# A minibinder along the strand edge of a universal stress protein

The binder covers the edge of a β-sheet and a neighbouring stretch of loop and helix on a universal stress protein from Alteromonadaceae.

Target: MYKKVLIAIDTTPEAKQVLDVALNNEAVKGATFQLLHATELPGPAMSAYTGYDFNFDFERIHTAAREKIVELTKGSAIEDSAIHVKTGMAADLIVDMAKEMGADLIVVGSHGRHGIRLLLGSTANSVLHHAPCDVLAVRIKD

Starting 67-residue binder: DKNIRITVFIKRGPNLNRVIITVDDGEKQFELDVTFPASKLFGKDDDDDKDSVIDKLILLALEKFKQ

Modelled complex:
């Protein structure tokens, strides 16, 4: 049985199903959960090109992402204090947080590549290769 | 037509990794459960031209699921 579970999800429509798969797994019964969402934003060069206020967009995007995650987790075993929204490369943030919290399981969602192959996305693949613990990658294909 | 759920569960051991792949469409399920030496599961990090063992196992599980 796992005791410390890190769940990494995004704000896509599939996120609810990923969360449900994670929380309904018998192996995590009685576990404590931390949830991570990684926001990847345009770099400074993109901001200069568009005239876009990068700092203002960070705050608005962060707030919107957190609101979506809080709504997705409403009524679940995940408390608001366990929700983390961070900016950066998703796979690096997930692996680093798993190490910091001492996670014994990482659950990641995967969007995969659309088209002719049903492969895990780059984030899930990188987490699978570099995680310090067991990994459950979940893909919902419509 | 149906939502297909694919899960890849990697259980790490000191010398062996166990990979459990489940494909499920709500009516039927197929499970592939294999164990590898840890070095054989992920291959070389700098080999971008080849599918990983995990990708190959996913494709095999999907092929068997459709049969």
């Amino acid at each position: 049985m796992y005791k410390k579970v890190l769940i990494a999800i995004d704000t896509t429509p599939e996120a609810k199903q990923v969360l449900d798969v994670a929380l309904n797994n018998e192996a995590v019964k009685g576990a404590t959960f931390q949830l991570l969402h990684a926001t990847e934003l345009p770099g400074p060069a993109m901001s200069a090109y568009t005239g876009y206020d990068f700092n203002f967009d960070f705050e608005r995007i962060h707030t919107a992402a957190r609101e979506k995650i809080v709504e997705l987790t409403k009524g679940s075993a995940i408390e608001d204090s366990a929700i983390h929204v961070k900016t950066g490369m998703a796979a690096d943030l997930i692996v680093d947080m798993a190490k910091e919290m001492g996670a014994d399981l990482i659950v990641v969602g995967s969007h995969g590549r659309h088209g002719i192959r049903l492969l895990l996305g780059s984030t899930a693949n990188s987490v699978l290769h570099h995680a310090p613990c067991d990994v459950l990658a979940v893909r919902i294909k419509d | 037509d149906k939502n297909i759920r694919i899960t890849v569960f990697i259980k790490r051991g000191p010398n062996l990794n166990r990979v459990i792949i489940t494909v499920d469409d709500g009516e039927k399920q197929f499970e592939l459960d294999v164990t590898f030496p840890a070095s054989k599961l992920f291959g070389k990090d700098d080999d971008d031209d080849k599918d990983s063992v995990i990708d190959k196992l996913i494709l095999l599980a999907l092929e068997k699921f459709k049969q």

The binder's first strand pairs through backbone hydrogen bonds with target V135, A137, R139 and K141, while its second helix meets target L119 and L120. All structures and effects on binding described here are computed, and none is measured. Mutated residues always belong to the binder, and the residues they touch belong to the target.

## The paired strand and its flanks

The first mutant combines R5→A, I6→F and F9→R. R5 lies against target V21 and I140, I6 pairs with the R139 backbone, and F9 rests on Y2, L105 and L136. Predicted affinity falls. F6 adds packing on L120 and R139, but A5 hardly reaches the target, and R9 hydrogen-bonds to Y2 while leaving both leucines. Lost nonpolar contact is a plausible cause.

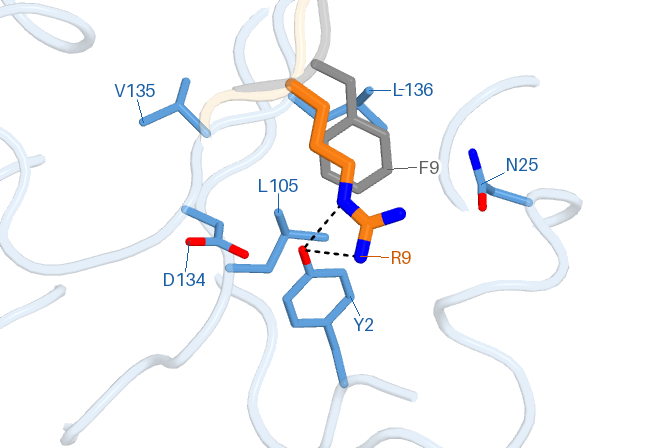
F9→R near target Y2, L105 and L136, with the old side chain gray, the new one orange and target residues blue. Here and below, any dashes link polar atoms that lie close in one sampled model; a bond that most other predictions lack is treated as absent in the text.

Next come N3→K, I10→V and R12→E. N3 grazes target K141 and D142, I10 sits on L128, and R12 hydrogen-bonds to the backbone of L128 and C133. The combination is predicted to be harmless, but is not kept. K3 forms a salt bridge with D142 and V10 still meets L128, while E12 retains only its backbone bond to D134. Gains and losses may cancel.

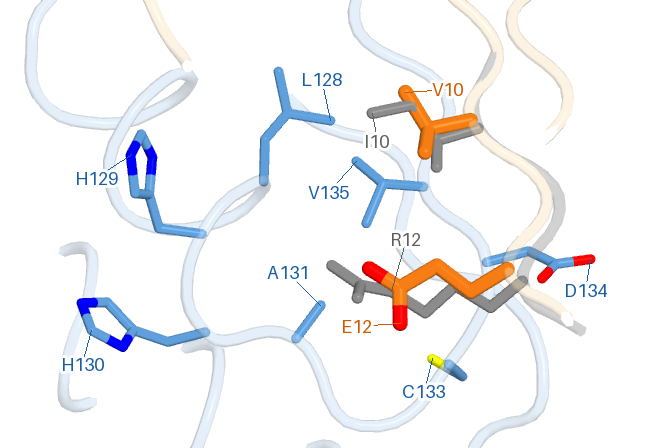
R12→E and I10→V beside target L128, C133, D134 and V135.

R12→E appears again with I4→V, F9→N and D55→L. I4 pairs with target K141, F9 covers the patch around L136, R12 reaches the backbone near C133, and D55 lies on L119. This mutant ranks far lower. No reliable bound arrangement emerges, so its contacts cannot be read. Since E12 was tolerated before, suspicion falls on the other mutations, perhaps the small, polar N9.

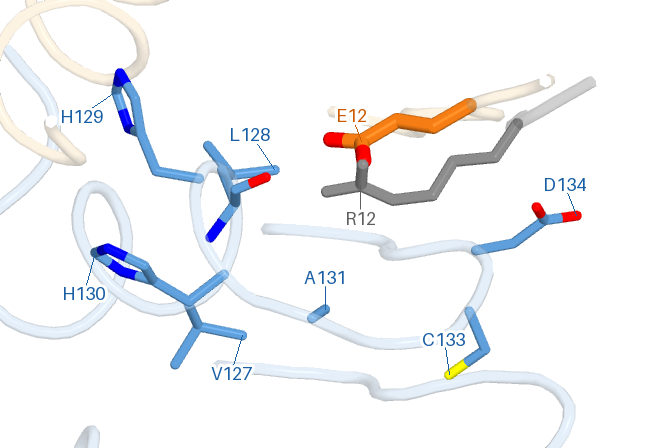
R12→E near target L128, C133 and D134, with the mutant overlaid on the earlier design's pose.

Another mutant carries R12→S, F42→S, D51→N and L62→F. Like R12, the loop residue F42 touches target L128, and it also meets H129; D51 and L62 have no lasting contact. The set is predicted to be harmful. S12 keeps only the D134 backbone bond, S42 loses its contacts, and N51 gains none. F62 reaches L118, apparently too little to make up for stripping the surface around L128.

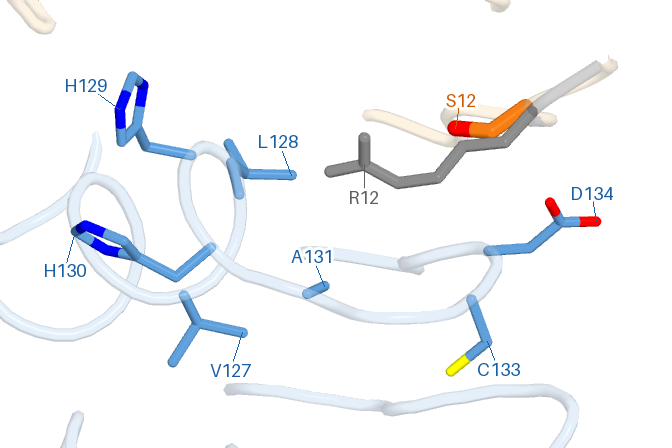
R12→S beside target L128, H129, C133 and D134.

L62→M alone changes a second-helix residue that stays clear of the target. The ranking holds level, and leucine stays. Methionine makes no regular contact either, which probably explains the indifference.

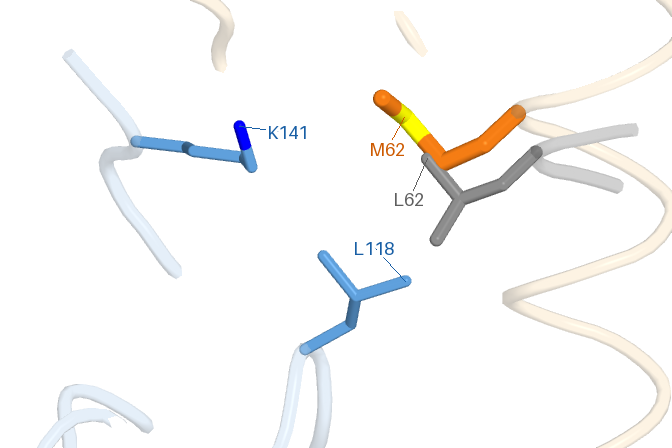
L62→M with target L118 and K141.

I10→L alters the strand residue that rests on target L128 and pairs with V135. Predicted affinity rises, making this the best design so far. Leucine has the same partners, so the contacts alone do not explain the gain. Its branch lies farther from the backbone, which may let it fit L128 more closely.

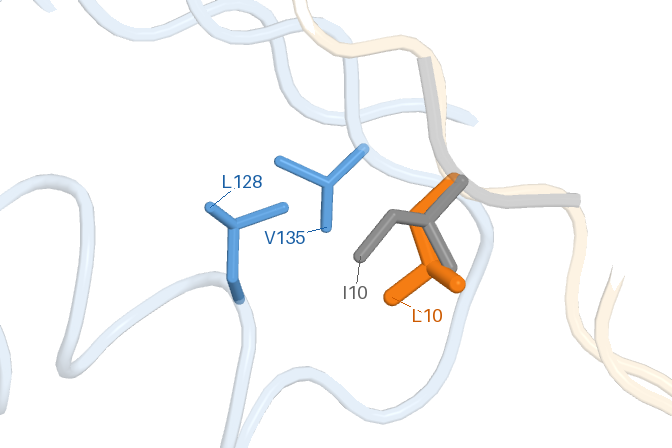
I10→L next to target L128 and V135.

On that background come N3→P, I4→L, R5→I and D55→N. N3 and D55 only brush the target, I4 pairs with K141, and R5 lies on V21 and I140. Together they are predicted to be helpful, and all are carried forward. L4 adds packing on K141, and I5 offers V21 and I140 a wholly nonpolar side chain, while P3 and N55 touch only lightly. Better hydrophobic matching is a reasonable explanation, though no single mutation can be credited.

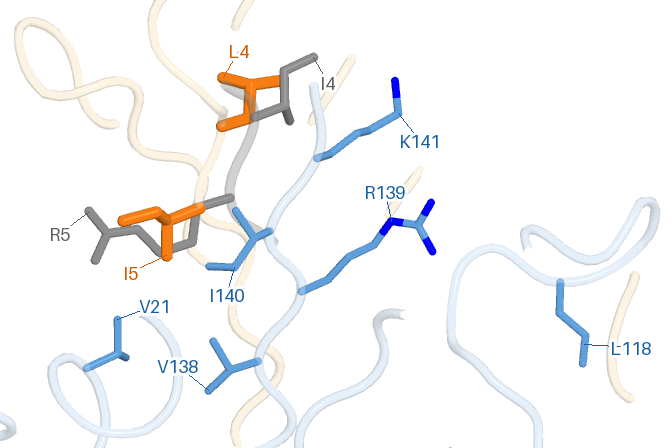
R5→I and I4→L among target V21, I140 and K141.

## The leucine loop and the sheet face

L59→Q puts a polar side chain where the second helix leans on target L119. Predicted affinity is essentially unchanged, and the mutation is not kept. Glutamine only skims L119, suggesting that this contact contributes little.

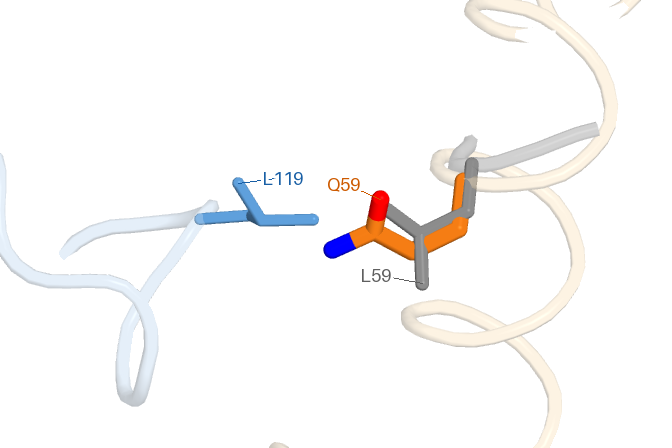
L59→Q beside target L119.

L59→Q returns with F9→L and S52→I. L59 touches target L119, F9 spans Y2, L105 and L136, and S52 has no persistent partner. This mutant ranks alongside the best design so far, which stays. Of that patch, L9 holds only L136, while I52 makes no firm contact. Binder V8 leaves target L120, but binder N55 gains a hydrogen bond to the L119 backbone, possibly compensating.

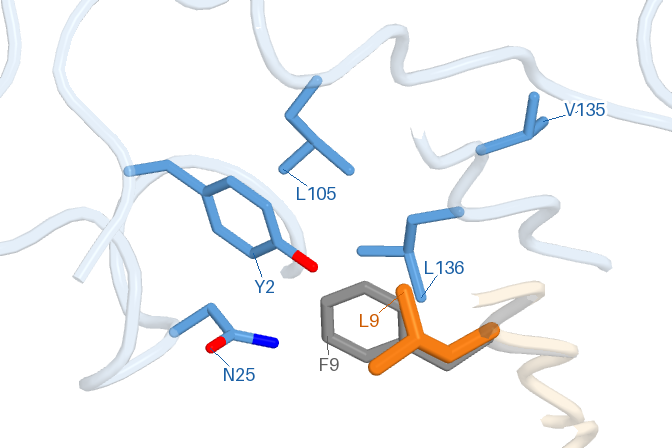
F9→L facing target Y2, L105 and L136.

F9→L is then joined by P3→N and L4→I. P3 lightly touches target Q17 and the chain's end, L4 lies on K141, and F9 has its usual patch. The predicted effect is neutral, so nothing is adopted. N3 hydrogen-bonds to Q17 and meets I140, I4 keeps only its backbone pairing, and L9 again holds L136. A smaller hydrophobe seems adequate at position 9, at least in these combinations.

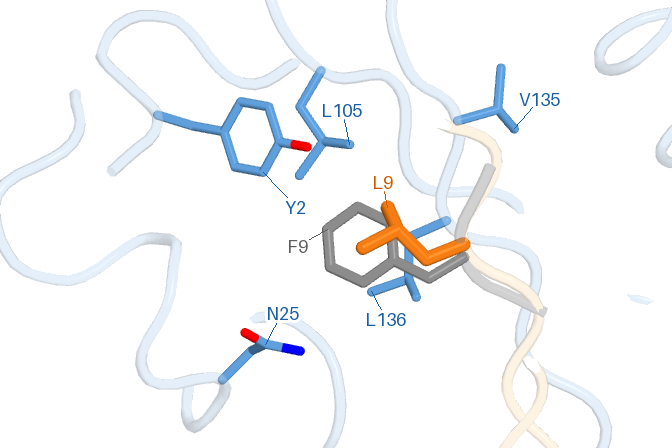
F9→L with target L136 and nearby Y2 and L105.

The next mutant combines F9→K, K11→R, R12→K and I54→T. F9 covers the patch around target L136, K11 lies on D134, R12 bonds to the backbone of L128, H129, A131 and C133, and I54 grazes L120 and L128. It ranks lower. K9 hydrogen-bonds to Y2 and touches L136 but loses L105. R11 stays on D134, K12 keeps the bonds to L128 and A131, and T54 drifts from L128. A charge on the nonpolar patch may be costly, as with R9.

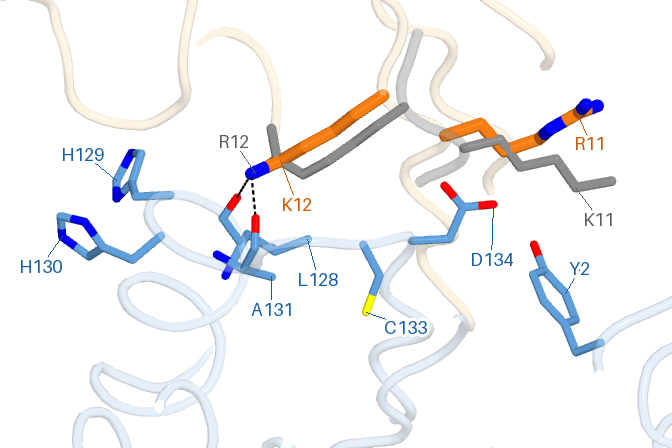
R12→K and K11→R near target L128, A131 and D134.

L4→M, T7→I and I58→V change residues lying on target K141, on V138, and on L119 and L120, respectively. They are predicted to be harmless and are left behind. M4 retains its backbone pairing, I7 shifts to L136, and V58 just reaches L120. These positions appear to accept some reshaping with nonpolar side chains.

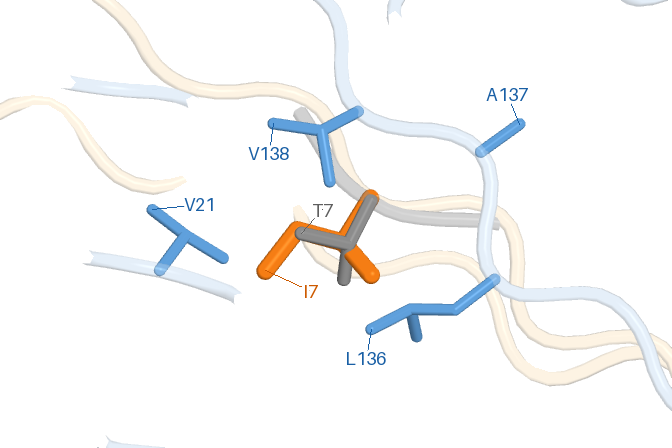
T7→I alongside target L136, A137 and V138.

V8→M and F9→Y arrive with D46→V. V8 touches target L120 and pairs with A137, F9 sits on its patch, and D46 has no stable contact. Predicted affinity drops. M8 trades L120 for L128, Y9 keeps the patch and adds a hydrogen bond to N25, and V46 meets H129. The contacts give no clear reason, though the longer methionine or the added hydroxyl might fit poorly.

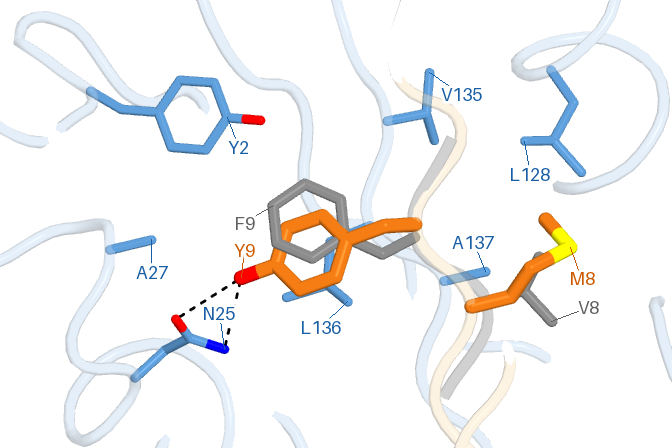
F9→Y and V8→M near target N25, L128, L136 and A137.

## The ends of the strand and the target helix

P3→D, I5→E, I6→Q and I58→F are tested together. P3 brushes the target's tail, I5 rests on V21 and I140, I6 pairs with R139, and I58 covers L119 and L120. The mutant is predicted to be harmful. Q6 packs on R139, but E5 abandons both nonpolar partners, F58 loses L120, and binder L4 no longer pairs with K141. The new acidic residues may loosen this end of the strand.

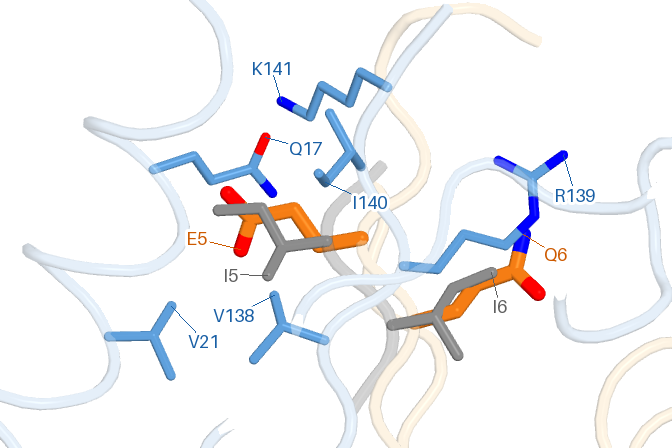
I6→Q and I5→E beside target V21, R139, I140 and K141.

Then come I6→V, R12→K and K40→V. I6 pairs with target R139, R12 bonds to the backbone from L128 to C133, and the loop residue K40 stays off the target. This mutant ranks higher and becomes the best design so far. V6 keeps the pairing, V40 makes no contact, and K12 bonds to L128, H129 and A131, where the end of a helix offers carbonyls suited to a positive group. Binder S52 and N55 gain hydrogen bonds to target N125 and the L120 backbone, although binder I5 leaves V21. A subtle reseating may be responsible; K12 also appeared in a lower-ranked mutant and cannot take the credit alone.

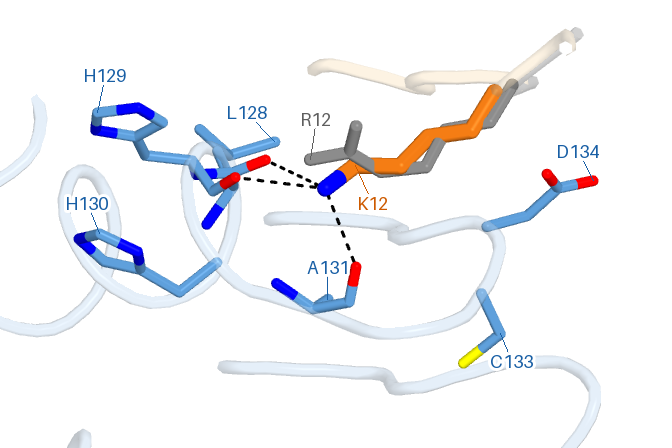
R12→K beside target L128, H129, A131 and C133.

D45→K, D47→P and I54→T follow. D45 hydrogen-bonds to target H129, D47 grazes S122, and I54 now rests on L128. Predicted affinity falls. K45 loses the histidine bond, P47 makes no contact, and T54 stays on L128, while binder K11 and K12 lose contacts with D134 and L128. Disturbing this loop region may unsettle the nearby strand end.

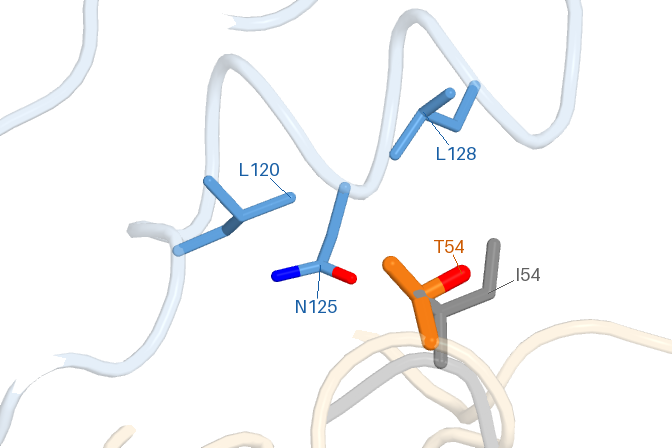
I54→T near target L120, N125 and L128.

## What the target asks of a binder

The best design overall carries N3→P, I4→L, R5→I, I6→V, I10→L, R12→K, K40→V and D55→N. It ranks far higher than the start and has a confidently predicted interface.

Final sequence: DKPLIVTVFLKKGPNLNRVIITVDDGEKQFELDVTFPASVLFGKDDDDDKDSVINKLILLALEKFKQ

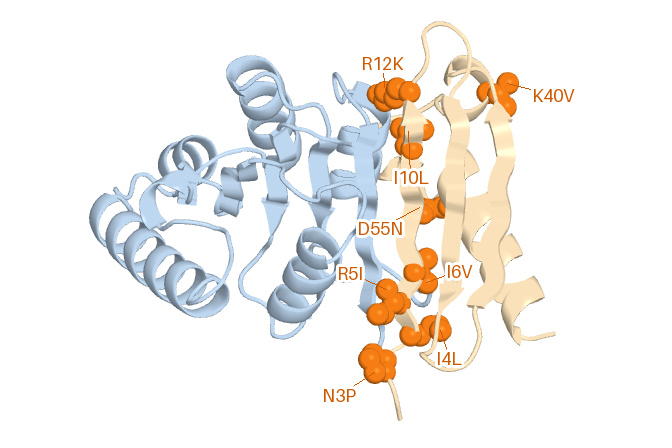
The final complex, with the target pale blue, the binder pale orange and side chains that differ from the start as orange spheres.

The predictions favor a strand whose positions 4, 6, 8, 10 and 12 pair with target K141, R139, A137, V135 and D134. Its side chains should be mostly nonpolar: isoleucine at 5 against I140, valine at 6 and 8, and phenylalanine or leucine at 9 over L136. Leucine at 10, against L128, is the only gain traced to a single mutation. At 12, lysine or arginine reaches the target's backbone carbonyls, although glutamate was tolerated in one combination.

Around the strand, the favored design keeps binder F42 and I54 on target L128, and I58 on L119 and L120. Binder D45, S52 and N55 supply hydrogen bonds to target H129, N125 and the L120 backbone. Positions 59 and 62 appear more forgiving.

The predictions disfavor mutants with charged or polar residues at 9, alanine or glutamate at 5, serine at 42 or threonine at 54, though each was seen only alongside other mutations.